Designing an antibody against the CBM20 domain of glucoamylase P

A surface that mixes exposed tyrosines with acidic loops poses a double problem: a binder must cover aromatic rings while compensating polar groups for the water they lose. The CBM20 domain of Amorphotheca resinae glucoamylase P presents such a site, here to an antibody Fv. Every structure and outcome below comes from a prediction model, not from an assay.

Target sequence: VTSSCQVSITFNINATTYYGENLYVIGNSSDLGAWNIADAYPLSASAYTQDRPLWSAAIPLNAGEVISYQYVRQEDCDQPYIYETVNRTLTVPACGGAAVTTDDAWMG

Starting design: VH: QVQLVQSGAEVKKPGSSVKVSCKASGGSLKTSAIHWVRQAPGQGLEWIGRIIPVNDEANYNQKFKGRATITADKSTSTAYMELSSLRSEDTAVYYCARTLNVYGLLLKYWGQGTLVTVSS VL: QIQLTQSPSSLSASVGDRVTITCSASSSVRYIYWYQQKPGKAPKAWIYYTSKLASGVPSRFSGSGSGTDYTLTISSLQPEDFATYYCQQYEDGPPTFGGGTKVEIK

Predicted starting complex, target first:
């Protein structure tokens, strides 16, 4: 057993989508799938509106970890995955630190 | 190979509850949604609700508001549907079905069905 | 809630026949999904996004339509095609299914 401290990181991204599309965050952390698309973390569209096309997930990550991540979209079924053209980074705060929320927009 | 295996048939009295399980194998529930659909004898298909196991987001057909509860246990890759205050009209085969993606619209994989019979 | 009306509710046809099943929505939808169900079995995903065939579905099946009116067509009916076909929508509100069309051997 290593760490008992995780800090919630909220990944927020604005991305206009159609019905049946899904967004994921993928990254170097095992909680972000360790760059394996089958293990990428799905984002929620529960707060999505036409005026704010928000996709979001709150993910507990290990304190102090340096995260490299990218957003990916896919239409339903067997459609190809479409990756963002940029990689992003963040450092998870230390134990007891404030939760972090990103404010990203889809970079096609 | 993705498979959904449901719990066995149940006979229930009116006013009681039933809880049907749906165990997914051959894949993680993390990136999919589990839907519940029922089919009364000789009738068509009726959507009950769905759950997104990664964040426990559940949505229900308003027809079942207050009676249906859908949950998931990610550690066992099992989803559950509980229907309370059973009536004879609830006699049906209850299916779980899985999408490929969380917000996918095609019910790609189906369980074998669970017959629930409600009789006095 | 969007209602789907399938027509006909049942039909009899011979092997080799061209069969067309319709699905009419009470309000506009972007996509219709089709499922095949044989007696005693769970439904199988058949057509998605109105016109795309699910894996393993023979090319004699096709789907088309837009707005409120959608069809499933079997160009040359085969013995294994005798089943009940259901359309489905998930545009707004709860997903709903059509009442089904039973395709029987003549």
């Amino acid at each position: 057993v290593t760490s008992s401290c995780q800090v919630s990181i909220t990944f927020n991204i604005n991305a206009t989508t159609y019905y049946g599309e899904n967004l994921y965050v993928i990254g170097n952390s095992s909680d972000l799938g360790a760059w394996n698309i089958a293990d990428a973390y799905p984002l929620s569209a529960s707060a999505y509106t036409q005026d704010r096309p928000l996709w979001s997930a709150a993910i507990p990550l290990n304190a102090g970890e340096v995260i490299s991540y990218q957003y990916v979209r896919q239409e339903d079924c067997d459609q190809p995955y479409i990756y963002e053209t940029v990689n992003r980074t963040l450092t998870v705060p230390a134990c007891g630190g404030a939760a972090v929320t990103t404010d990203d927009a889809w970079m096609g | 190979q993705v498979q959904l295996v449901q719990s066995g048939a149940e006979v229930k009295k009116p006013g009681s509850s039933v809880k049907v399980s749906c165990k997914a194998s051959g894949g993680s529930l993390k990136t999919s949604a589990i839907h519940w659909v029922r089919q009364a004898p000789g009738q068509g298909l009726e959507w009950i609700g769905r759950i997104i196991p990664v964040n426990d987001e559940a949505n229900y057909n308003q027809k079942f508001k207050g009676r249906a509860t859908i949950t998931a246990d990610k550690s066992t890759s099992t989803a559950y549907m509980e229907l309370s205050s059973l009536r004879s009209e609830d006699t049906a085969v209850y299916y779980c079905a899985r999408t490929l993606n969380v917000y996918g619209l095609l019910l790609k994989y189906w369980g074998q069905g669970t017959l629930v019979t409600v009789s006095s | 809630q969007i209602q789907l009306t399938q027509s006909p509710s049942s039909l009899s046809a011979s092997v080799g026949d061209r069969v067309t099943i319709t699905c009419s929505a009470s309000s506009s939808v972007r996509y219709i999904y089709w499922y095949q169900q044989k007696p005693g079995k769970a439904p199988k995903a058949w057509i998605y996004y109105t016109s795309k065939l699910a894996s393993g579905v023979p090319s004699r099946f096709s789907g088309s339509g837009s707005g409120t009116d959608y069809t499933l067509t079997i160009s040359s009916l085969q013995p294994e095609d005798f089943a009940t076909y259901y359309c489905q929508q998930y545009e707004d509100g709860p997903p709903t299914f059509g009442g089904g069309t039973k395709v029987e051997i003549k």

Numbering is sequential along each chain, rather than by an antibody scheme. Each mutant is made from, and compared with, the best design so far.

The first mutant carries light-chain R30→S and E91→D. The starting design has no reliable placement on the target, so neither old residue has assignable contacts. The mutant comes out behind in the prediction. It too is unplaced, leaving no contacts to explain why.

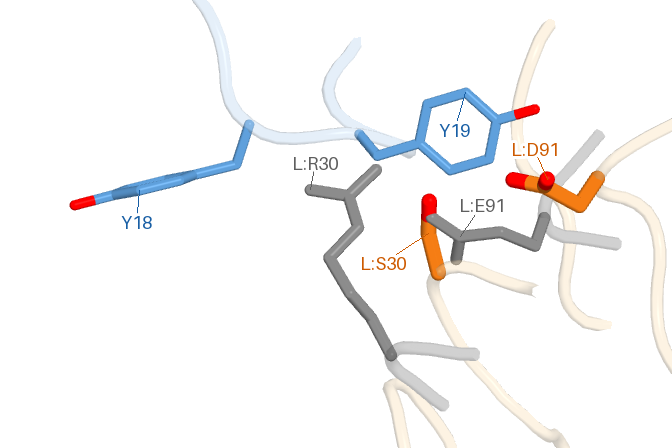
Light-chain R30→S and E91→D near target Y18 and Y19, with old side chains gray, new ones orange and target residues blue. Each close-up shows one of several predicted models, with close polar atoms joined by dashes; the discussion ignores those that don't recur across predictions.

Heavy-chain L105→G, in CDR-H3, is paired with light-chain E91→D on the same unplaced design. The pair is computed to be unfavorable. No definite binding arrangement emerges, and the cause stays open.

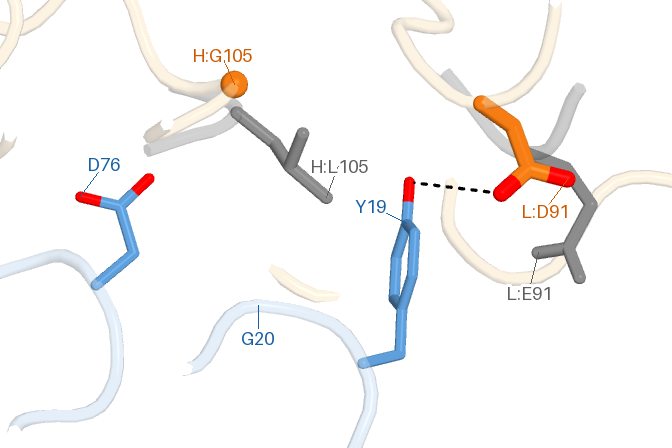
Heavy-chain L105→G and light-chain E91→D with target Y19, G20 and D76.

Heavy-chain L106→H and light-chain E91→Y put rings at two positions without defined contacts. This mutant is more likely to bind, by the model, and is carried forward. The antibody now docks: heavy-chain H106 makes a backbone hydrogen bond to target D76 and rests on C77, while light-chain Y91 grazes target Y19. Removing a negative charge near an acidic site may help.

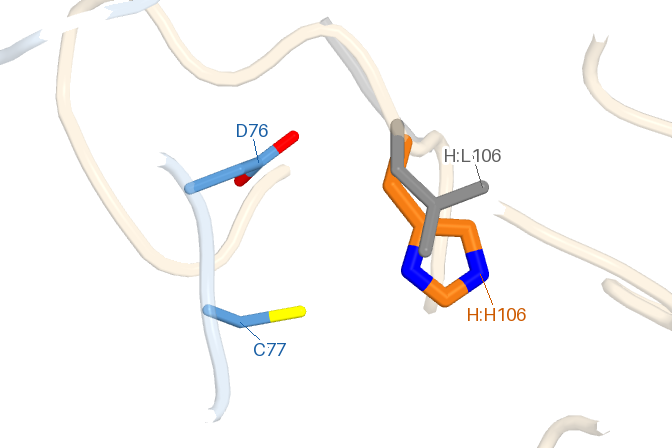
Heavy-chain L106→H with target D76 and C77.

Heavy-chain K30→R and N101→Q accompany light-chain R30→S. The lysine hydrogen-bonds to the target D39 backbone and lies against Y41 and P42, the asparagine hydrogen-bonds to target N22, and the light-chain arginine touches target Y18 and forms a salt bridge with E75. The combination is predicted to be severely damaging. Reliable docking disappears, perhaps because longer side chains misplace their polar groups or because the salt bridge is removed.

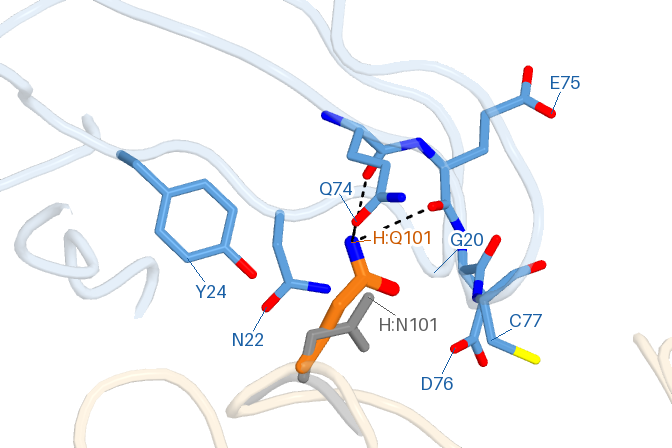
Heavy-chain N101→Q with target N22, Y24 and Q74.

Heavy-chain V54→W and Y103→H come next. The valine touches target Y41 and P42; the tyrosine fits against target N22, S44, A45 and W55, hydrogen-bonding to N22 and the A45 backbone. The mutant falls far behind in the prediction. Its placement is uncertain: histidine may fill the tyrosine's niche poorly, or tryptophan may crowd its neighbors.

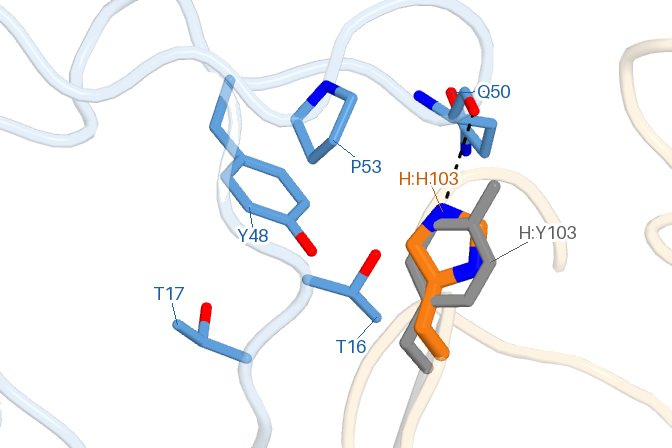
Heavy-chain Y103→H, with the old binder laid onto the new pose, near target T16, T17, Y48, Q50 and P53.

Heavy-chain N55→W and N101→T replace one asparagine that brushes target S44 and another that bonds to target N22. They are predicted to boost binding greatly, and both are kept. The tryptophan covers target P42, L43 and S44, while the threonine retains the N22 bond and adds contact with target Y24 and Q74. Heavy-chain T31 and V102 also gain backbone hydrogen bonds to target Y24. Broader packing probably helps, though the two contributions cannot be separated.

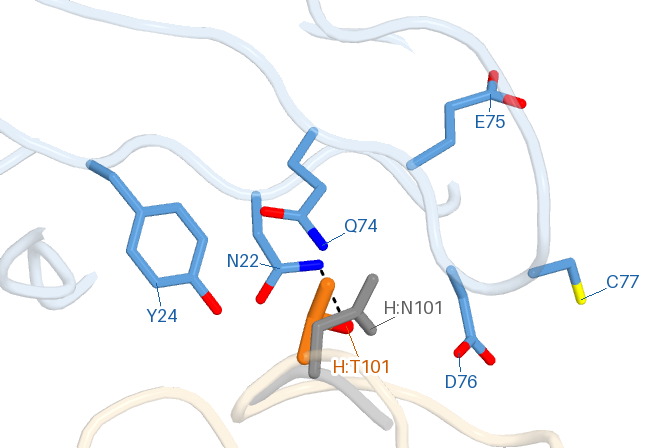
Heavy-chain N101→T with target N22, Y24 and Q74.

Heavy-chain T31→Y and V102→W enlarge the two residues whose backbones bond to target Y24. By the model, this mutant is less likely to bind. The tryptophan meets target Y24 and P42, but the new tyrosine finds no stable partner and both bonds vanish as the antibody shifts. The added bulk seems to prevent close approach.

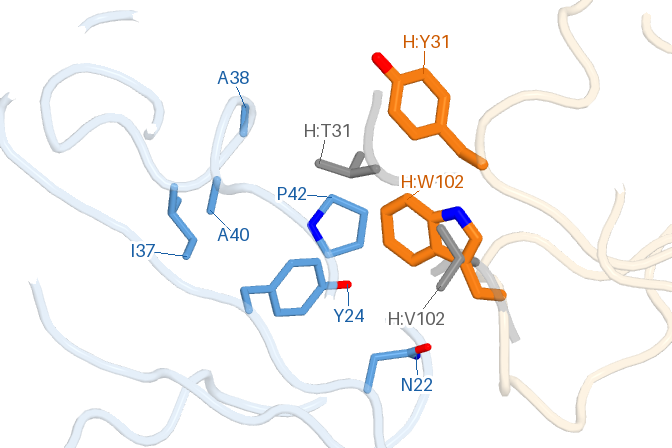
Heavy-chain T31→Y and V102→W with target Y24, A38 and P42.

Heavy-chain V54→A and V102→T alter two valines touching target P42, while light-chain Y31→N removes a ring from target Y19. The set is predicted to be tolerated, without gain, and is not kept. The alanine makes a backbone hydrogen bond to target Y41 and the threonine an extra bond to Y24, but the asparagine scarcely reaches Y19. Gains and losses plausibly cancel.

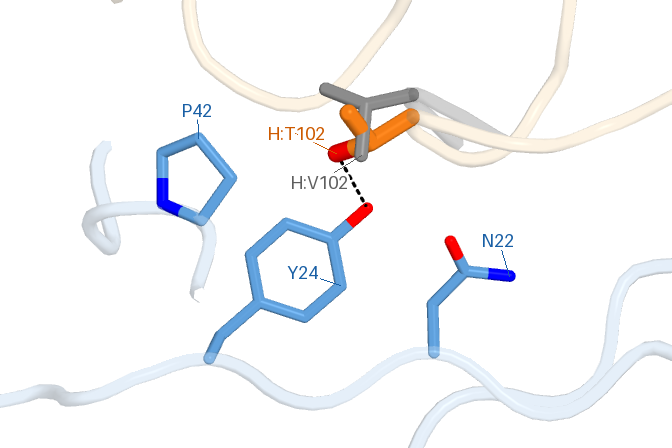
Heavy-chain V102→T with target N22, Y24 and P42.

Heavy-chain K30→Y, W55→F and L105→F change a lysine bonded to the target D31 and D39 backbones, the tryptophan over target P42 to S44, and a leucine on target Y19. The prediction is essentially unchanged, so the best design so far stands. In a shifted complex, the tyrosine lies on target Y41 and P42, and both phenylalanines preserve their predecessors' packing. Aromatic contact may offset the lost hydrogen bonds.

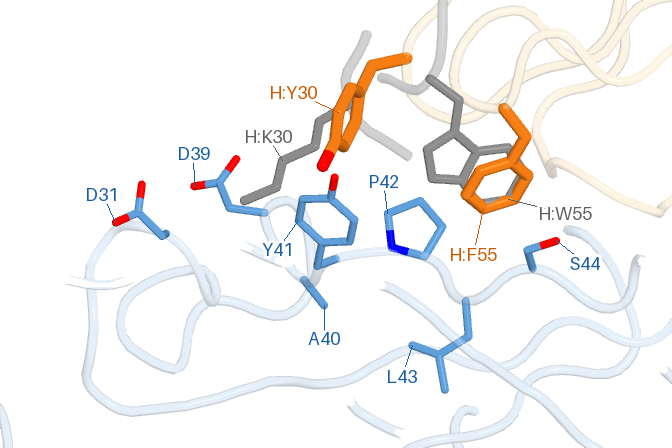
Heavy-chain K30→Y and W55→F with target D31, D39 and Y41 to S44.

Heavy-chain S28→K and light-chain Y49→N replace marginal contacts, the serine's with target A38 and D39 and the tyrosine's with target G20, E75 and D76. The result is computed to be unfavorable. The lysine forms a salt bridge with D39 and the asparagine a hydrogen bond with D76, yet heavy-chain K30 and T31 lose their bonds to target D31 and Y24. The new interactions apparently do not repay those losses.

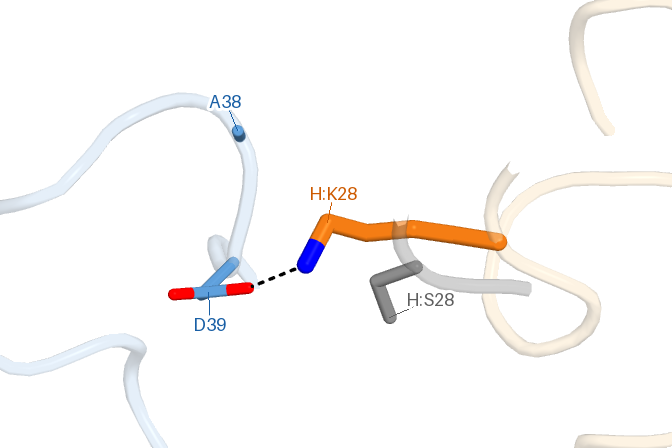
Heavy-chain S28→K with target A38 and D39.

Heavy-chain W55→F, over target P42 to S44, is now combined with light-chain R30→S, whose arginine rests on target Y19. This pairing is predicted to diminish binding. Phenylalanine keeps the same partners, but serine loses contact, the antibody moves, and heavy-chain K30 gives up its hydrogen bonds. Because the phenylalanine was tolerated in other company, suspicion falls tentatively on the serine.

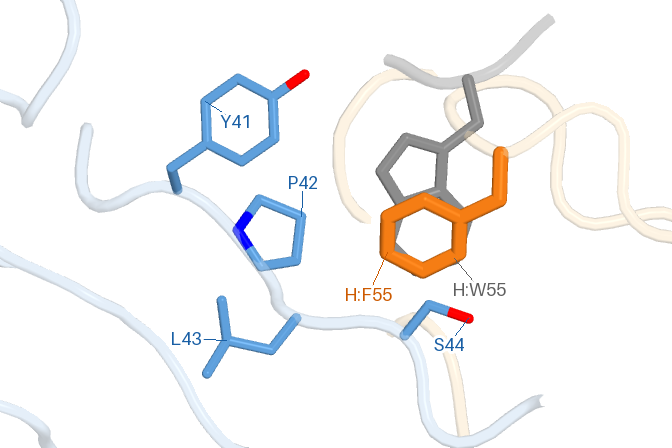
Heavy-chain W55→F with target Y41 to S44.

Heavy-chain Y103→S and G104→K join light-chain Y48→W. The heavy-chain tyrosine nestles among target N22, S44, A45 and W55, the glycine skims target D76, and the light-chain framework tyrosine touches target C77. The model makes this mutant far less likely to bind. It has no dependable placement, as happened when heavy-chain Y103 was replaced before, which suggests that this tyrosine is an anchor.

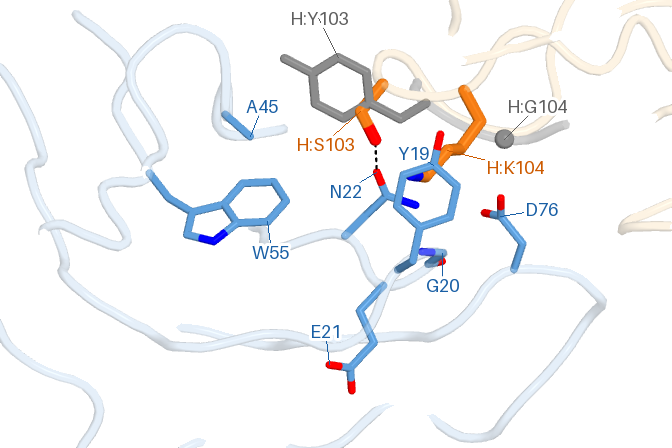
Heavy-chain Y103→S and G104→K with target N22, A45, W55 and D76.

Heavy-chain L100→K and H106→I change two residues lying on target C77, and light-chain A54→L changes one with no consistent contact. The mutant comes out ahead in the prediction and becomes the best design so far. The lysine hydrogen-bonds to the target E75 and C77 backbones and lies along D76, C77 and Y81; the isoleucine meets target D76 and the new leucine C77. An amine probably suits this acidic loop's carbonyls, while the aliphatic side chains cover its surface.

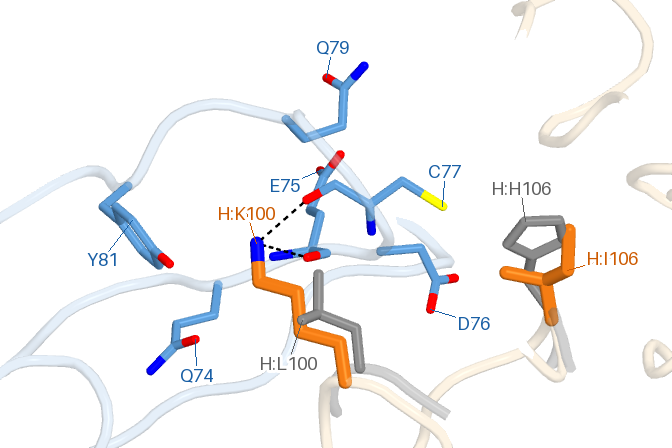
Heavy-chain L100→K and H106→I with target E75, D76, C77 and Y81.

Heavy-chain T31→I replaces a threonine touching target Y24 and D39, and light-chain Y31→A trims a ring that only brushes target Y19. Together they are computed to be strongly unfavorable. The isoleucine touches target Y24 and A38 but lacks the backbone bond to Y24, and the alanine has no lasting contact. As with tyrosine earlier, a larger residue seems to fit heavy-chain position 31 poorly.

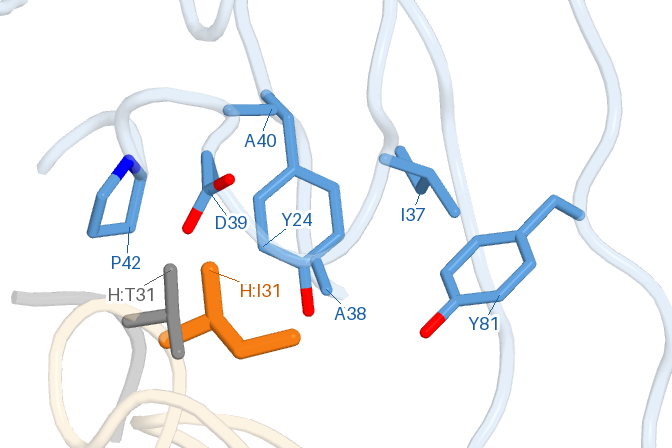
Heavy-chain T31→I with target Y24, A38 and D39.

Heavy-chain K100→L and light-chain Y91→E restore two starting residues, removing the lysine bonded to target E75 and C77 and a ring now resting on target Y19. The reversions are predicted to be damaging. Leucine touches target D76 and C77 without those bonds, and glutamate trades packing for a backbone bond to Y19. Either loss could be responsible.

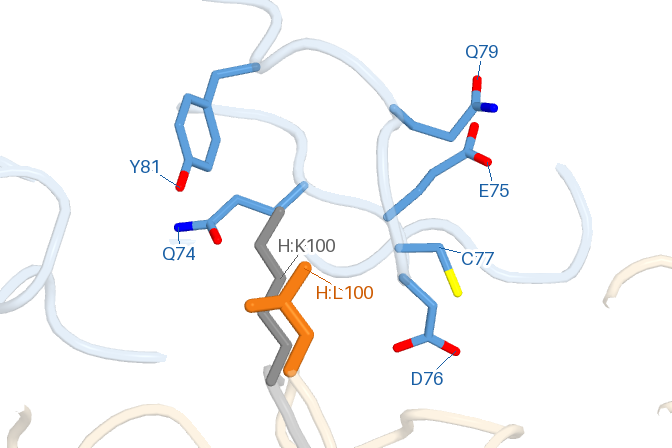
Heavy-chain K100→L with target E75, D76, C77 and Y81.

Heavy-chain K30→D reverses the charge beside target D31 and D39, while light-chain Y49→S removes a ring now lying on target D76 and Q79. The pair is predicted to diminish binding sharply. The aspartate merely grazes target P42 and the serine D76, and heavy-chain T31 loses its hold on target Y24. Since a neutral tyrosine was tolerated at heavy-chain position 30, repulsion is a likelier cause than the missing amine alone, although the lost light-chain packing may contribute.

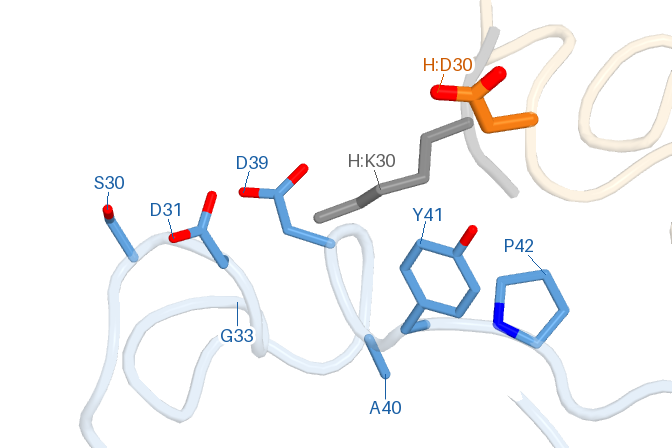
Heavy-chain K30→D with target D31, D39, Y41 and P42.

The best design overall carries heavy-chain N55→W, L100→K, N101→T and L106→I, with light-chain A54→L and E91→Y. It comes out far ahead of the start in the prediction, with a confidently modelled interface.

Final design: VH: QVQLVQSGAEVKKPGSSVKVSCKASGGSLKTSAIHWVRQAPGQGLEWIGRIIPVWDEANYNQKFKGRATITADKSTSTAYMELSSLRSEDTAVYYCARTKTVYGLILKYWGQGTLVTVSS VL: QIQLTQSPSSLSASVGDRVTITCSASSSVRYIYWYQQKPGKAPKAWIYYTSKLLSGVPSRFSGSGSGTDYTLTISSLQPEDFATYYCQQYYDGPPTFGGGTKVEIK

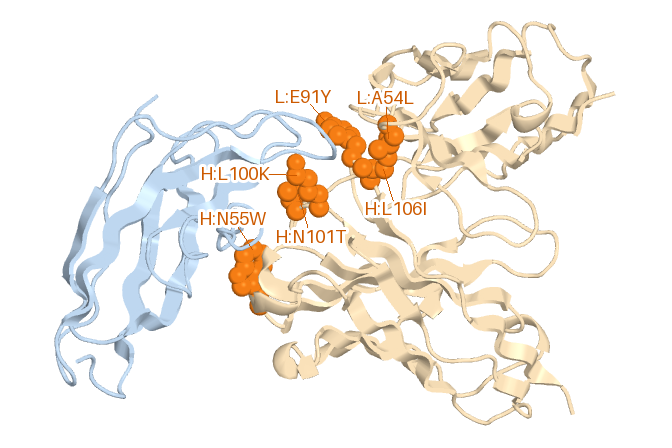
The final complex, with the target pale blue, the binder pale orange and side chains that differ from the start as orange spheres.

The predictions favor an interface centered on heavy-chain CDR-H3: tyrosine at 103 against target N22, S44, A45 and W55, compact residues at 101 and 102 beside target Y24, and lysine at 100 reaching the backbone of target E75 and C77. Elsewhere on the heavy chain they favor an aromatic ring at 55 over target P42 to S44, threonine at 31 beside target Y24, and lysine at 30, where tyrosine also appears tolerable. Heavy-chain I106 and light-chain Y48, Y49 and L54 supply hydrophobic cover around target D76 and C77, while heavy-chain L105 and light-chain R30 and Y91 gather on target Y19.

The predictions disfavor an acid at heavy-chain 30, bulk at heavy-chain 31, loss of heavy-chain Y103 or light-chain R30, and new contacts that cost the backbone bonds to target Y24 without enough in return. Because every mutant combines mutations, each of these preferences remains an inference.